# A nanobody against the helical face of a BolA family protein

The surface covered by this nanobody was a largely helical face, where arginines and a glutamate lay among hydrophobic and aromatic side chains, together with neighbouring loops and strands. It belongs to a BolA family protein from Candidatus Bealeia paramacronuclearis. All structures were computer models, and the effects on binding were predicted from them rather than measured.

Target sequence: MKKIHSKMPMREKIEKKLKTALDPQSLEVIDESHLHQGHSGSKSSGETHYFVRIGSAVFKNMNRIQQHRKVYEVLERELQSGVHALRIEVIAEA

Starting nanobody: QVQLQESGGGLVQAGGSLRLSCAASGSVGTDYIMTWYRQAPGKQREWVATMLTESKILYASSVEGRFTLSRDNAKNTVYLQMNSLKPEDTAVYYCNLLTATGEYWGQGTQVTVSS

The predicted pose of the binder on its target:
């Protein structure tokens, strides 16, 4: 029976979806929200700005545009539900 | 070399509409990812919407239902139609174009929504 109320932190949700969809040999998902907090009243809940560094055999025959499209498609719901910025670096892997 | 120019910003009352344009000079073809970002004073740049393909467009939840991306390939221009504007939409809006050869940014256009 699936649990219907367990809420995974956004970073972990992103990481899990990328692992499941792209089976990466290299994956970093970094919450960068704290790097952009300003002074007056700009505190947000966090979980809004992410950097994804990823290498996967899925990308082998893709150009830069196709690689970015693939990551965006995997993370569509997360982008629409609270992520304000997504930086992507695709790593070439053997 | 691609250059991007935003236009269509301005001052509008809350509830009003604006249409932003992002015109590309140079040869960009039709296979690109186009993104609008916005940045209010003292805040980080915030994602607004991305056109992954002509038929696959993603919107931030804060603008979904109010903003619409479209493009005119004959003019090398992408549009952001902004309806039901709120003071919270006040920002400089930037377009970004990711192509096979590089990533390009416009200089920004100011949108100010008064109550």
């Amino acid at each position: 029976m699936k649990k219907i109320h367990s809420k995974m932190p956004m970073r972990e949700k992103i990481e899990k979806k990328l692992k499941t969809a792209l089976d990466p040999q290299s994956l970093e998902v970094i919450d960068e929200s704290h790097l952009h907090q300003g002074h007056s009243g700009s505190k947000s809940s966090g979980e809004t700005h992410y950097f994804v560094r990823i290498g996967s055999a899925v990308f082998k025959n893709m150009n830069r545009i196709q690689q970015h499209r693939k990551v965006y498609e995997v993370l569509e719901r997360e982008l629409q539900s609270g992520v304000h910025a997504l930086r992507i670096e695709v790593i070439a892997e053997a | 070399q691609v250059q991007l120019q935003e236009s269509g910003g301005g001052l509008v009352q809350a509830g009003g509409s604006l249409r932003l344009s992002c015109a590309a000079s140079g040869s960009v073809g039709t296979d690109y990812i186009m993104t609008w970002y916005r940045q209010a004073p003292g805040k980080q740049r915030e994602w607004v919407a991305t056109m992954l393909t002509e038929s696959k467009i993603l919107y931030a939840s804060s603008v979904e239902g109010r903003f619409t991306l479209s493009r005119d390939n004959a003019k090398n221009t992408v549009y952001l139609q902004m309806n039901s504007l709120k003071p919270e939409d006040t920002a400089v809006y930037y377009c970004n174009l990711l192509t096979a050869t590089g990533e390009y940014w416009g200089q920004g256009t100011q949108v100010t929504v008064s109550s």

Numbering runs sequentially along each chain and follows no antibody scheme. Residues of the target are labelled as such, and all others belong to the binder.

In the starting model, CDR1 and CDR2 met around target R69, with CDR2 continuing past target Y72 to E76. CDR3 lay by target R64 and H68. The framework took part too, with W47 against target L79 and H84, and Q44 against target H36 and H49. Each candidate was made from the best design so far and compared with it.

## CDR1 and CDR2 around target R69

The first candidate was L52->F, in CDR2. The leucine rested against target R69 and Y72, and its backbone made a hydrogen bond to that arginine. Swapped into the starting design, the mutation was predicted to impair binding severely. No reliable arrangement of the complex emerged, so there were no new contacts to read. A rigid ring may have been too bulky for the space between the two target side chains.

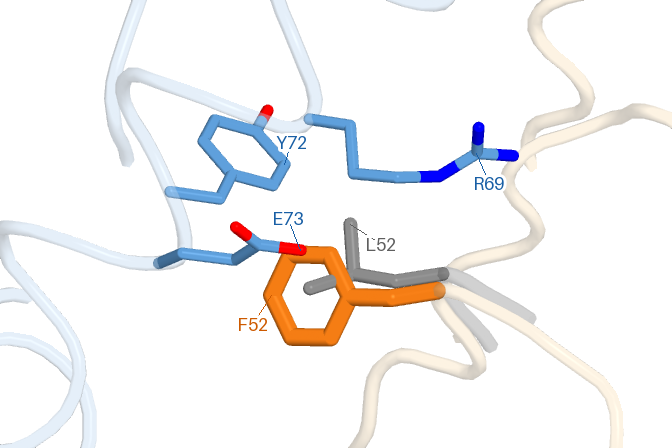
L52->F beside target R69, Y72 and E73, with the old side chain in gray, the new one in orange and the target's residues in blue. In every panel, a dashed line is a polar contact in that particular model; only those that persist from model to model count as bonds in the text.

Next came T53->R, at the neighbouring threonine, which also leaned on target R69. Once it was introduced, the modelled interaction persisted essentially unaltered, and the starting design was retained. The arginine formed a salt bridge with target E73, and D31 gained a contact with target I65. However, the new positive charge also sat close to target R69, so attraction and repulsion may have cancelled.

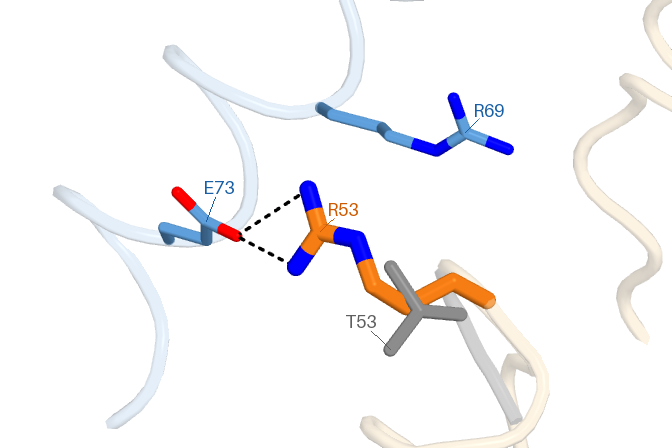
T53->R with target R69 and E73.

L52->S put a small polar residue in place of the leucine that lay against target R69 and Y72. This variant was predicted to bind far less strongly, and it could not be placed on the target with confidence. Serine would leave most of the leucine's space empty. Together with the phenylalanine result, this suggested a site sensitive to both size and shape.

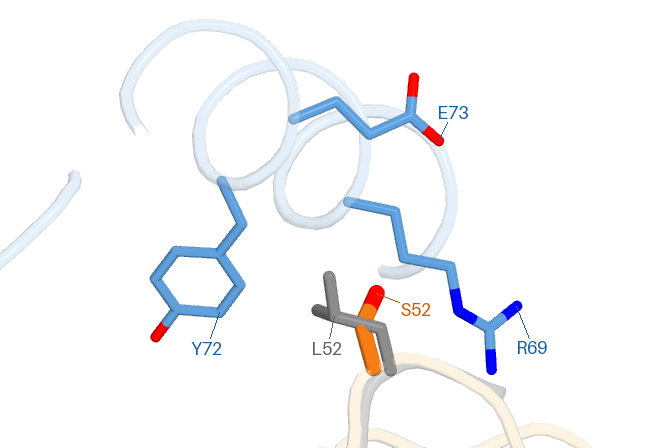
L52->S with target R69, Y72 and E73.

D31->F and Y59->Q were tried together. D31, in CDR1, formed a salt bridge with target R69, whereas Y59, in CDR2, only grazed target Q80. The pair appeared highly detrimental to predicted binding and gave no dependable model of the complex. Removing an acid from beside the arginine was a plausible cause, although the two mutations were not separated.

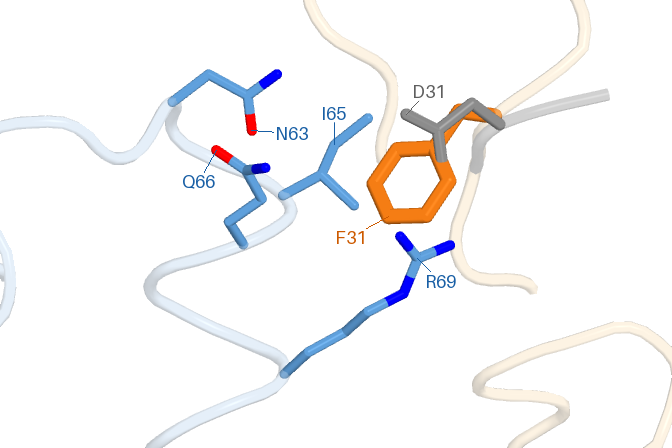
D31->F laid onto the earlier design's pose, with target N63, I65, Q66 and R69.

Another candidate combined I33->E with Y59->H. The CDR1 isoleucine nestled among target I65, H68 and R69, while the tyrosine had only its marginal contact with target Q80. Predicted binding fell sharply, and the binder found no convincing placement. Glutamate might seem a good partner for the arginine, but it would also put a charge against the hydrophobic target I65. That cost was a possible explanation, with the histidine's share unknown.

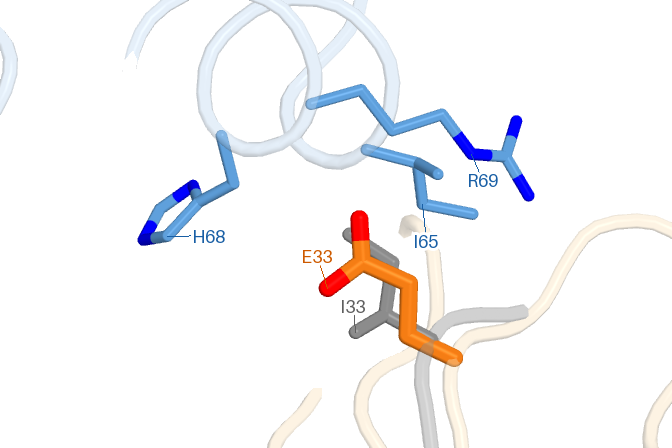
I33->E laid onto the earlier design's pose, with target I65, H68 and R69.

## CDR3 and the rim beside the central contacts

In CDR3, L98->H replaced a leucine that lay against target R64 and H68. Carrying it, the binder was expected to bind much like the starting design, which stayed in place. The histidine made a hydrogen bond to target R64, as did the backbone of T99. These polar gains may simply have compensated for the leucine's lost packing.

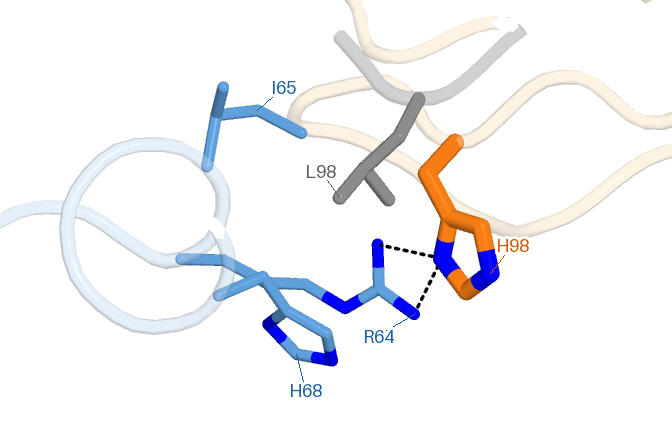
L98->H with target R64, I65 and H68.

Y59->M changed only the tyrosine at the fringe of target Q80. In the prediction, the swap did not appreciably alter binding, and it was not kept. Methionine was just as peripheral, so the aromatic ring seemed dispensable. This made the mutations at 31 and 33 likelier culprits in the earlier pairs, though glutamine and histidine at 59 were never tested alone.

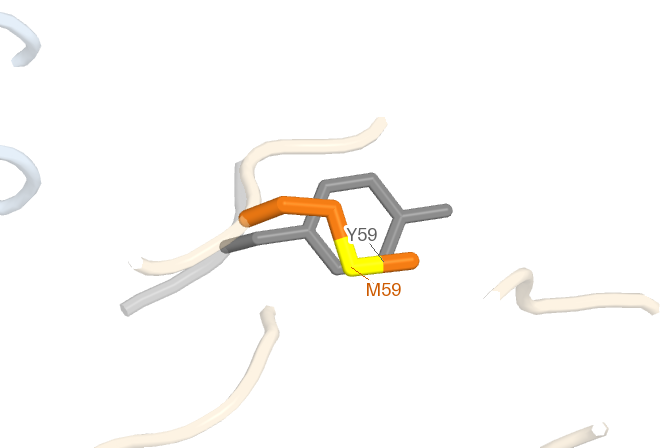
Y59->M, with no target residue close enough to be drawn.

Y32->D and I33->E placed adjacent acids in CDR1. Y32 had hydrogen-bonded to target R69 through its backbone, and I33 had filled the space by target I65, H68 and R69. With both introduced, the modelled interaction weakened drastically, leaving no trustworthy binding geometry. Both candidates containing E33 had now fared badly, consistent with a need for hydrophobic packing there even beside a positive charge. The aspartate could also have disturbed the loop.

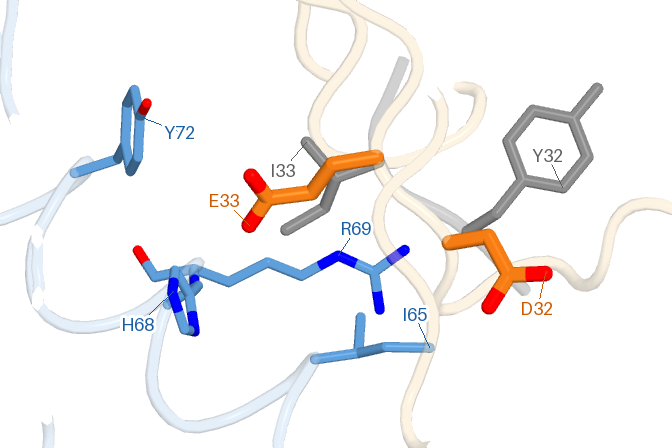
I33->E and Y32->D laid onto the earlier design's pose, with target I65, H68, R69 and Y72.

T53->S and T99->E altered two threonines, the first resting on target R69 and the second just brushing target R64 and I65. The variant was predicted to bind about as strongly as the starting design and was set aside. Serine largely withdrew from target R69, the glutamate remained peripheral, and framework Q44 gained a hydrogen bond to target T48. An acid near target R64 thus brought no salt bridge, and the threonine contact at 53 seemed to matter little.

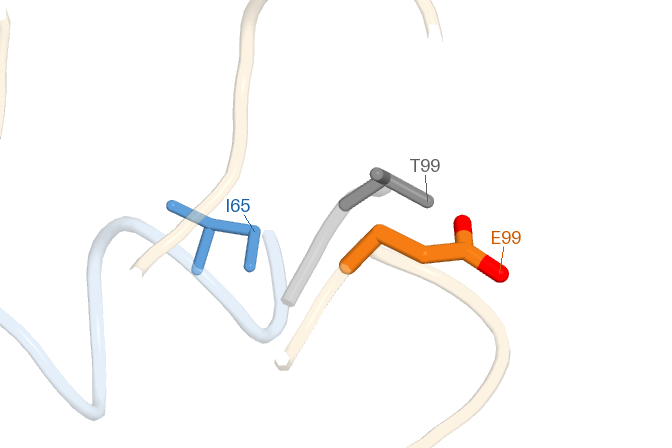
T99->E with target I65.

The next candidate carried I33->W, K56->R, T99->F and E103->D. I33 sat among target I65, H68 and R69, and K56 in CDR2 formed a salt bridge with target E76. T99 and E103 skirted target R64, with T99 also near target I65. The set appeared very damaging to computed binding, and no credible complex was obtained. Tryptophan could have overfilled the isoleucine's site, but any of the mutations might have contributed.

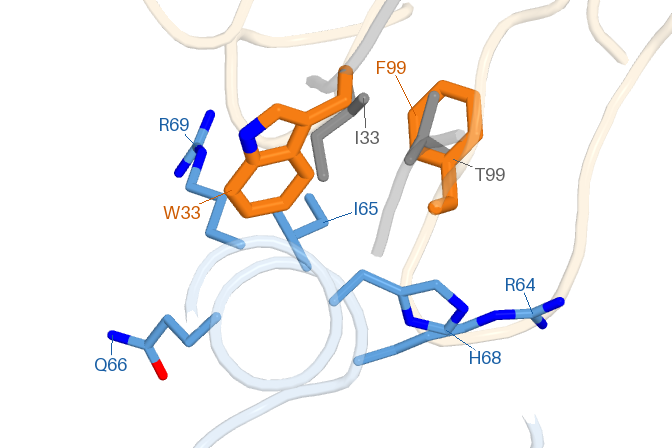
I33->W and T99->F laid onto the earlier design's pose, with target R64, I65, Q66, H68 and R69.

Y32->F, L52->K, K56->M and Y59->T followed as a group. The backbones at 32 and 52 had bonded to target R69, L52 had also contacted target Y72, K56 had paired with target E76, and Y59 had skimmed target Q80. Predicted binding was greatly reduced, with the binder's position left uncertain. Lysine at 52 would bring like charge to target R69, and methionine at 56 could not keep the salt bridge. Either might have been costly.

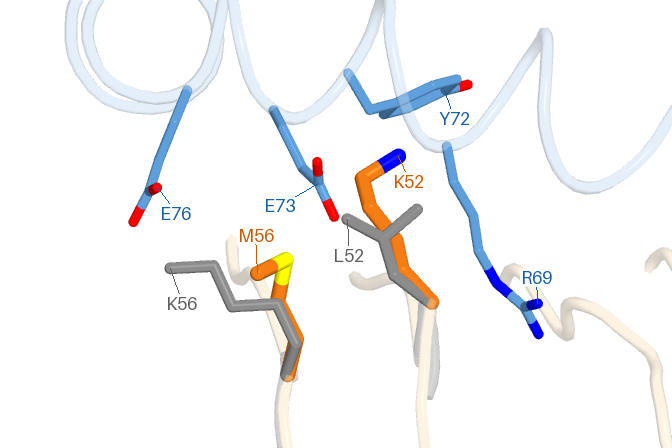
L52->K and K56->M laid onto the earlier design's pose, with target R69, Y72, E73 and E76.

## The hydrophobic patches at target I65 and Y72

L98->M returned to the CDR3 leucine beside target R64 and H68. Carrying this mutation, the binder was predicted to bind better, and it became the best design so far. Methionine kept both contacts and also reached target I65. Elsewhere, Q44 met target Q37 and the T99 backbone bonded to target R64. That bond had also formed with histidine at 98 without a net benefit, so the longer, flexible, nonpolar side chain was the likelier source of the gain.

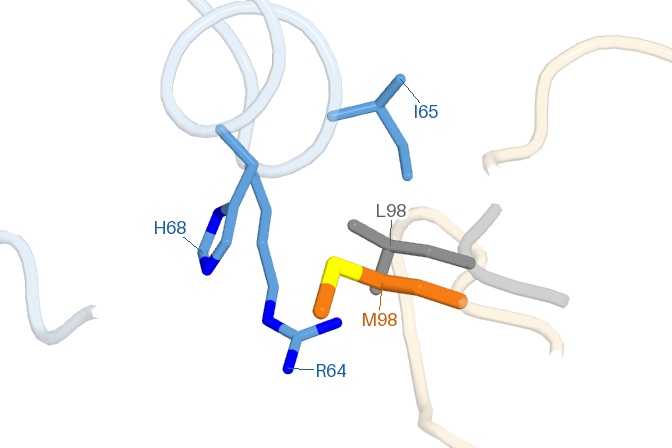
L98->M with target R64, I65 and H68.

On this new background came Y32->F and A100->V. The tyrosine used its backbone to engage target R69, and the CDR3 alanine lay at the edge of target R64 and I65. Swapped in together, they left predicted binding much as it was and were not retained. Phenylalanine preserved the backbone bond, which needed no side-chain hydroxyl. Valine came near target N63 as well, but all its contacts remained slight.

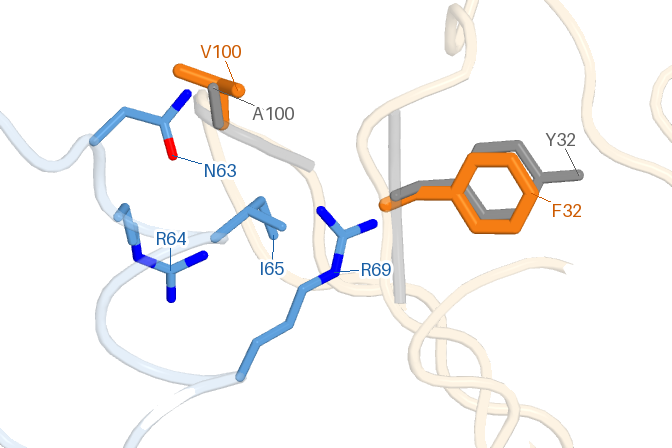
Y32->F and A100->V with target N63, R64, I65 and R69.

I33->L, L52->Y, L58->F and A100->S were then combined. I33 contacted target I65, H68 and R69, and L52 contacted target R69 and Y72. L58 in CDR2 rested on target E76, while A100 remained at the margin near target R64 and I65. Once these were introduced, the computed interaction weakened greatly, and the modelling did not settle on a believable complex. Tyrosine at 52 was the natural suspect, given the result for phenylalanine alone, but the others could not be cleared.

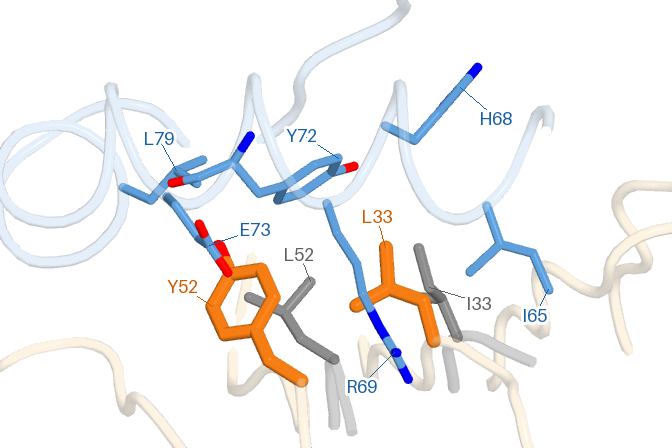
L52->Y and I33->L with target I65, H68, R69, Y72, E73 and L79.

Another candidate brought together D31->E, T50->F, T99->I and A100->V. D31 had its salt bridge to target R69, T50 in CDR2 touched target Y72, T99 bonded to target R64 through its backbone, and A100 grazed target R64 and I65. The variant was predicted to bind more strongly, and all four mutations were carried forward alongside M98.

In this model, E31 gave up the salt bridge, instead hydrogen-bonding to target N63 and lying against target I65. F50 spanned target Y72 and L79, I99 kept the backbone bond, and V100 stayed peripheral. I33 now reached target Y72, and W47 bonded to the backbone of target L79 and V83. Against that, L52 lost its packing with target R69, and Q44 its contact with target Q37. Fuller coverage of the hydrophobic surface by F50 was an attractive explanation, but no candidate isolated it.

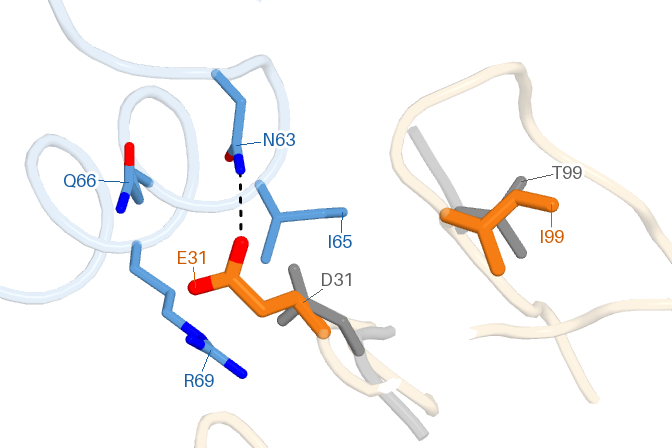
D31->E and T99->I with target N63, I65, Q66 and R69.

## CDR2 and the flanking loop positions

L52->H replaced a leucine that now rested on target Y72 while retaining its backbone bond to target R69. The mutation appeared detrimental to predicted binding and was dropped. Histidine contacted target I65 and R69 instead of Y72. The backbone bonds from both 32 and 52 to target R69 disappeared, as did the packing of I33 and T53 against it. Leucine therefore seemed to help hold the whole arrangement around that arginine.

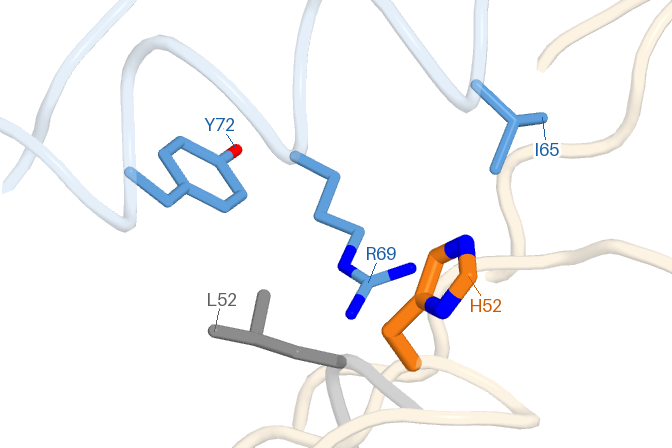
L52->H with target I65, R69 and Y72.

Y32->F was next paired with Y59->I. The first tyrosine made the backbone bond to target R69, and the second scarcely reached target Q80. Predicted binding improved, and this candidate became the best design so far. F32 kept the bond and I59 was equally marginal, so the contacts did not explain the gain. F32 had also appeared in a neutral pair on an earlier background, and neither mutation could be credited alone.

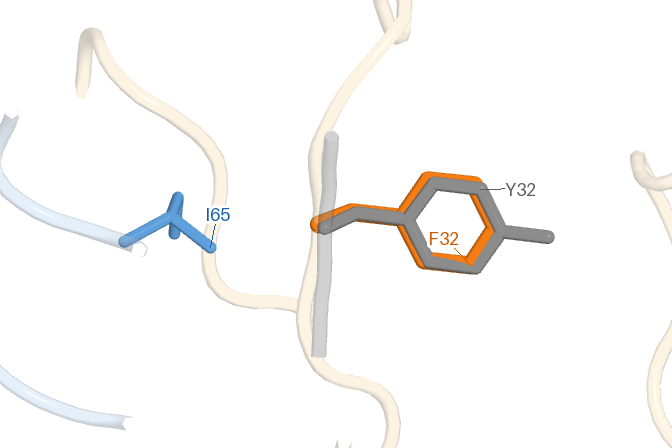
Y32->F with target I65.

L58->K and V100->E introduced charges where leucine had rested on target E76 and valine had skirted target N63, R64 and I65. Carrying both, the binder was predicted to bind worse than the best design so far, and neither was kept. K58 formed a salt bridge with target E76, but K56 lost its own and turned to target E73. E100 settled against target N63 without pairing with an arginine. L52 regained packing with target R69 and S61 made a hydrogen bond to target Q80, while I33 lost target Y72. The new lysine may mostly have displaced an existing partner, though the glutamate could have shared the blame.

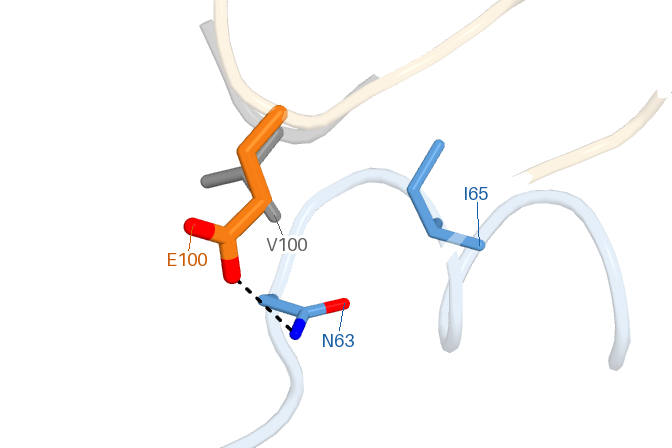
V100->E with target N63 and I65.

## What this surface asks of a binder

The best design overall carried D31->E, Y32->F, T50->F, Y59->I, L98->M, T99->I and A100->V. It was predicted to bind far better than the starting nanobody, with moderate confidence in the modelled interface.

Final nanobody: QVQLQESGGGLVQAGGSLRLSCAASGSVGTEFIMTWYRQAPGKQREWVAFMLTESKILIASSVEGRFTLSRDNAKNTVYLQMNSLKPEDTAVYYCNLMIVTGEYWGQGTQVTVSS

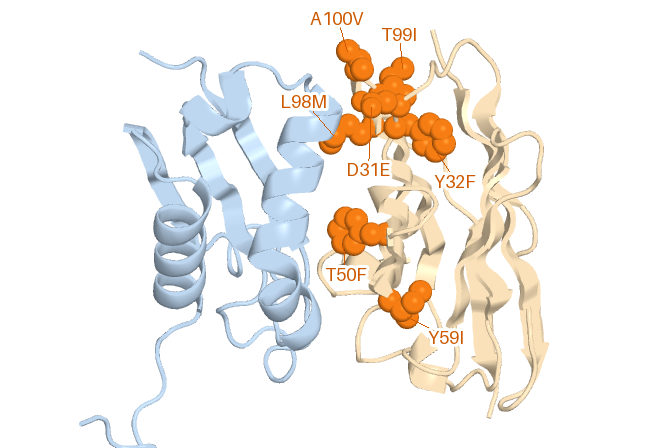
The whole final complex, with the target in pale blue, the binder in pale orange and the side chains that differ from the start as orange spheres.

The predictions favored close nonpolar packing along the helical face. Methionine at 98 covered target R64, I65 and H68, and isoleucine at 33 lay among target I65, H68, R69 and Y72. Leucine at 52 and phenylalanine at 50 both met target Y72, with the latter extending to target L79. Framework W47 continued the interface over target L79, Q80 and H84, although it was never varied.

Polar contacts framed this packing. Target R69 was engaged by the backbones at 32 and 52 and, in the final model, by a salt bridge from E31. Target R64 bonded to the backbones at 99 and 102, and target E76 paired with K56. The models thus supported keeping an acid at 31 and a lysine at 56, while 53, 59, 99 and 100 tolerated more variety.

The clearest thing to avoid was replacing L52, since smaller, aromatic and charged substitutes all came with poorer predictions. Every candidate that changed I33 also fared badly, though always with other mutations present. Extra charges at the rim brought no predicted gain even when they formed salt bridges, so the models favored extending hydrophobic contact while preserving the arrangement around target R69.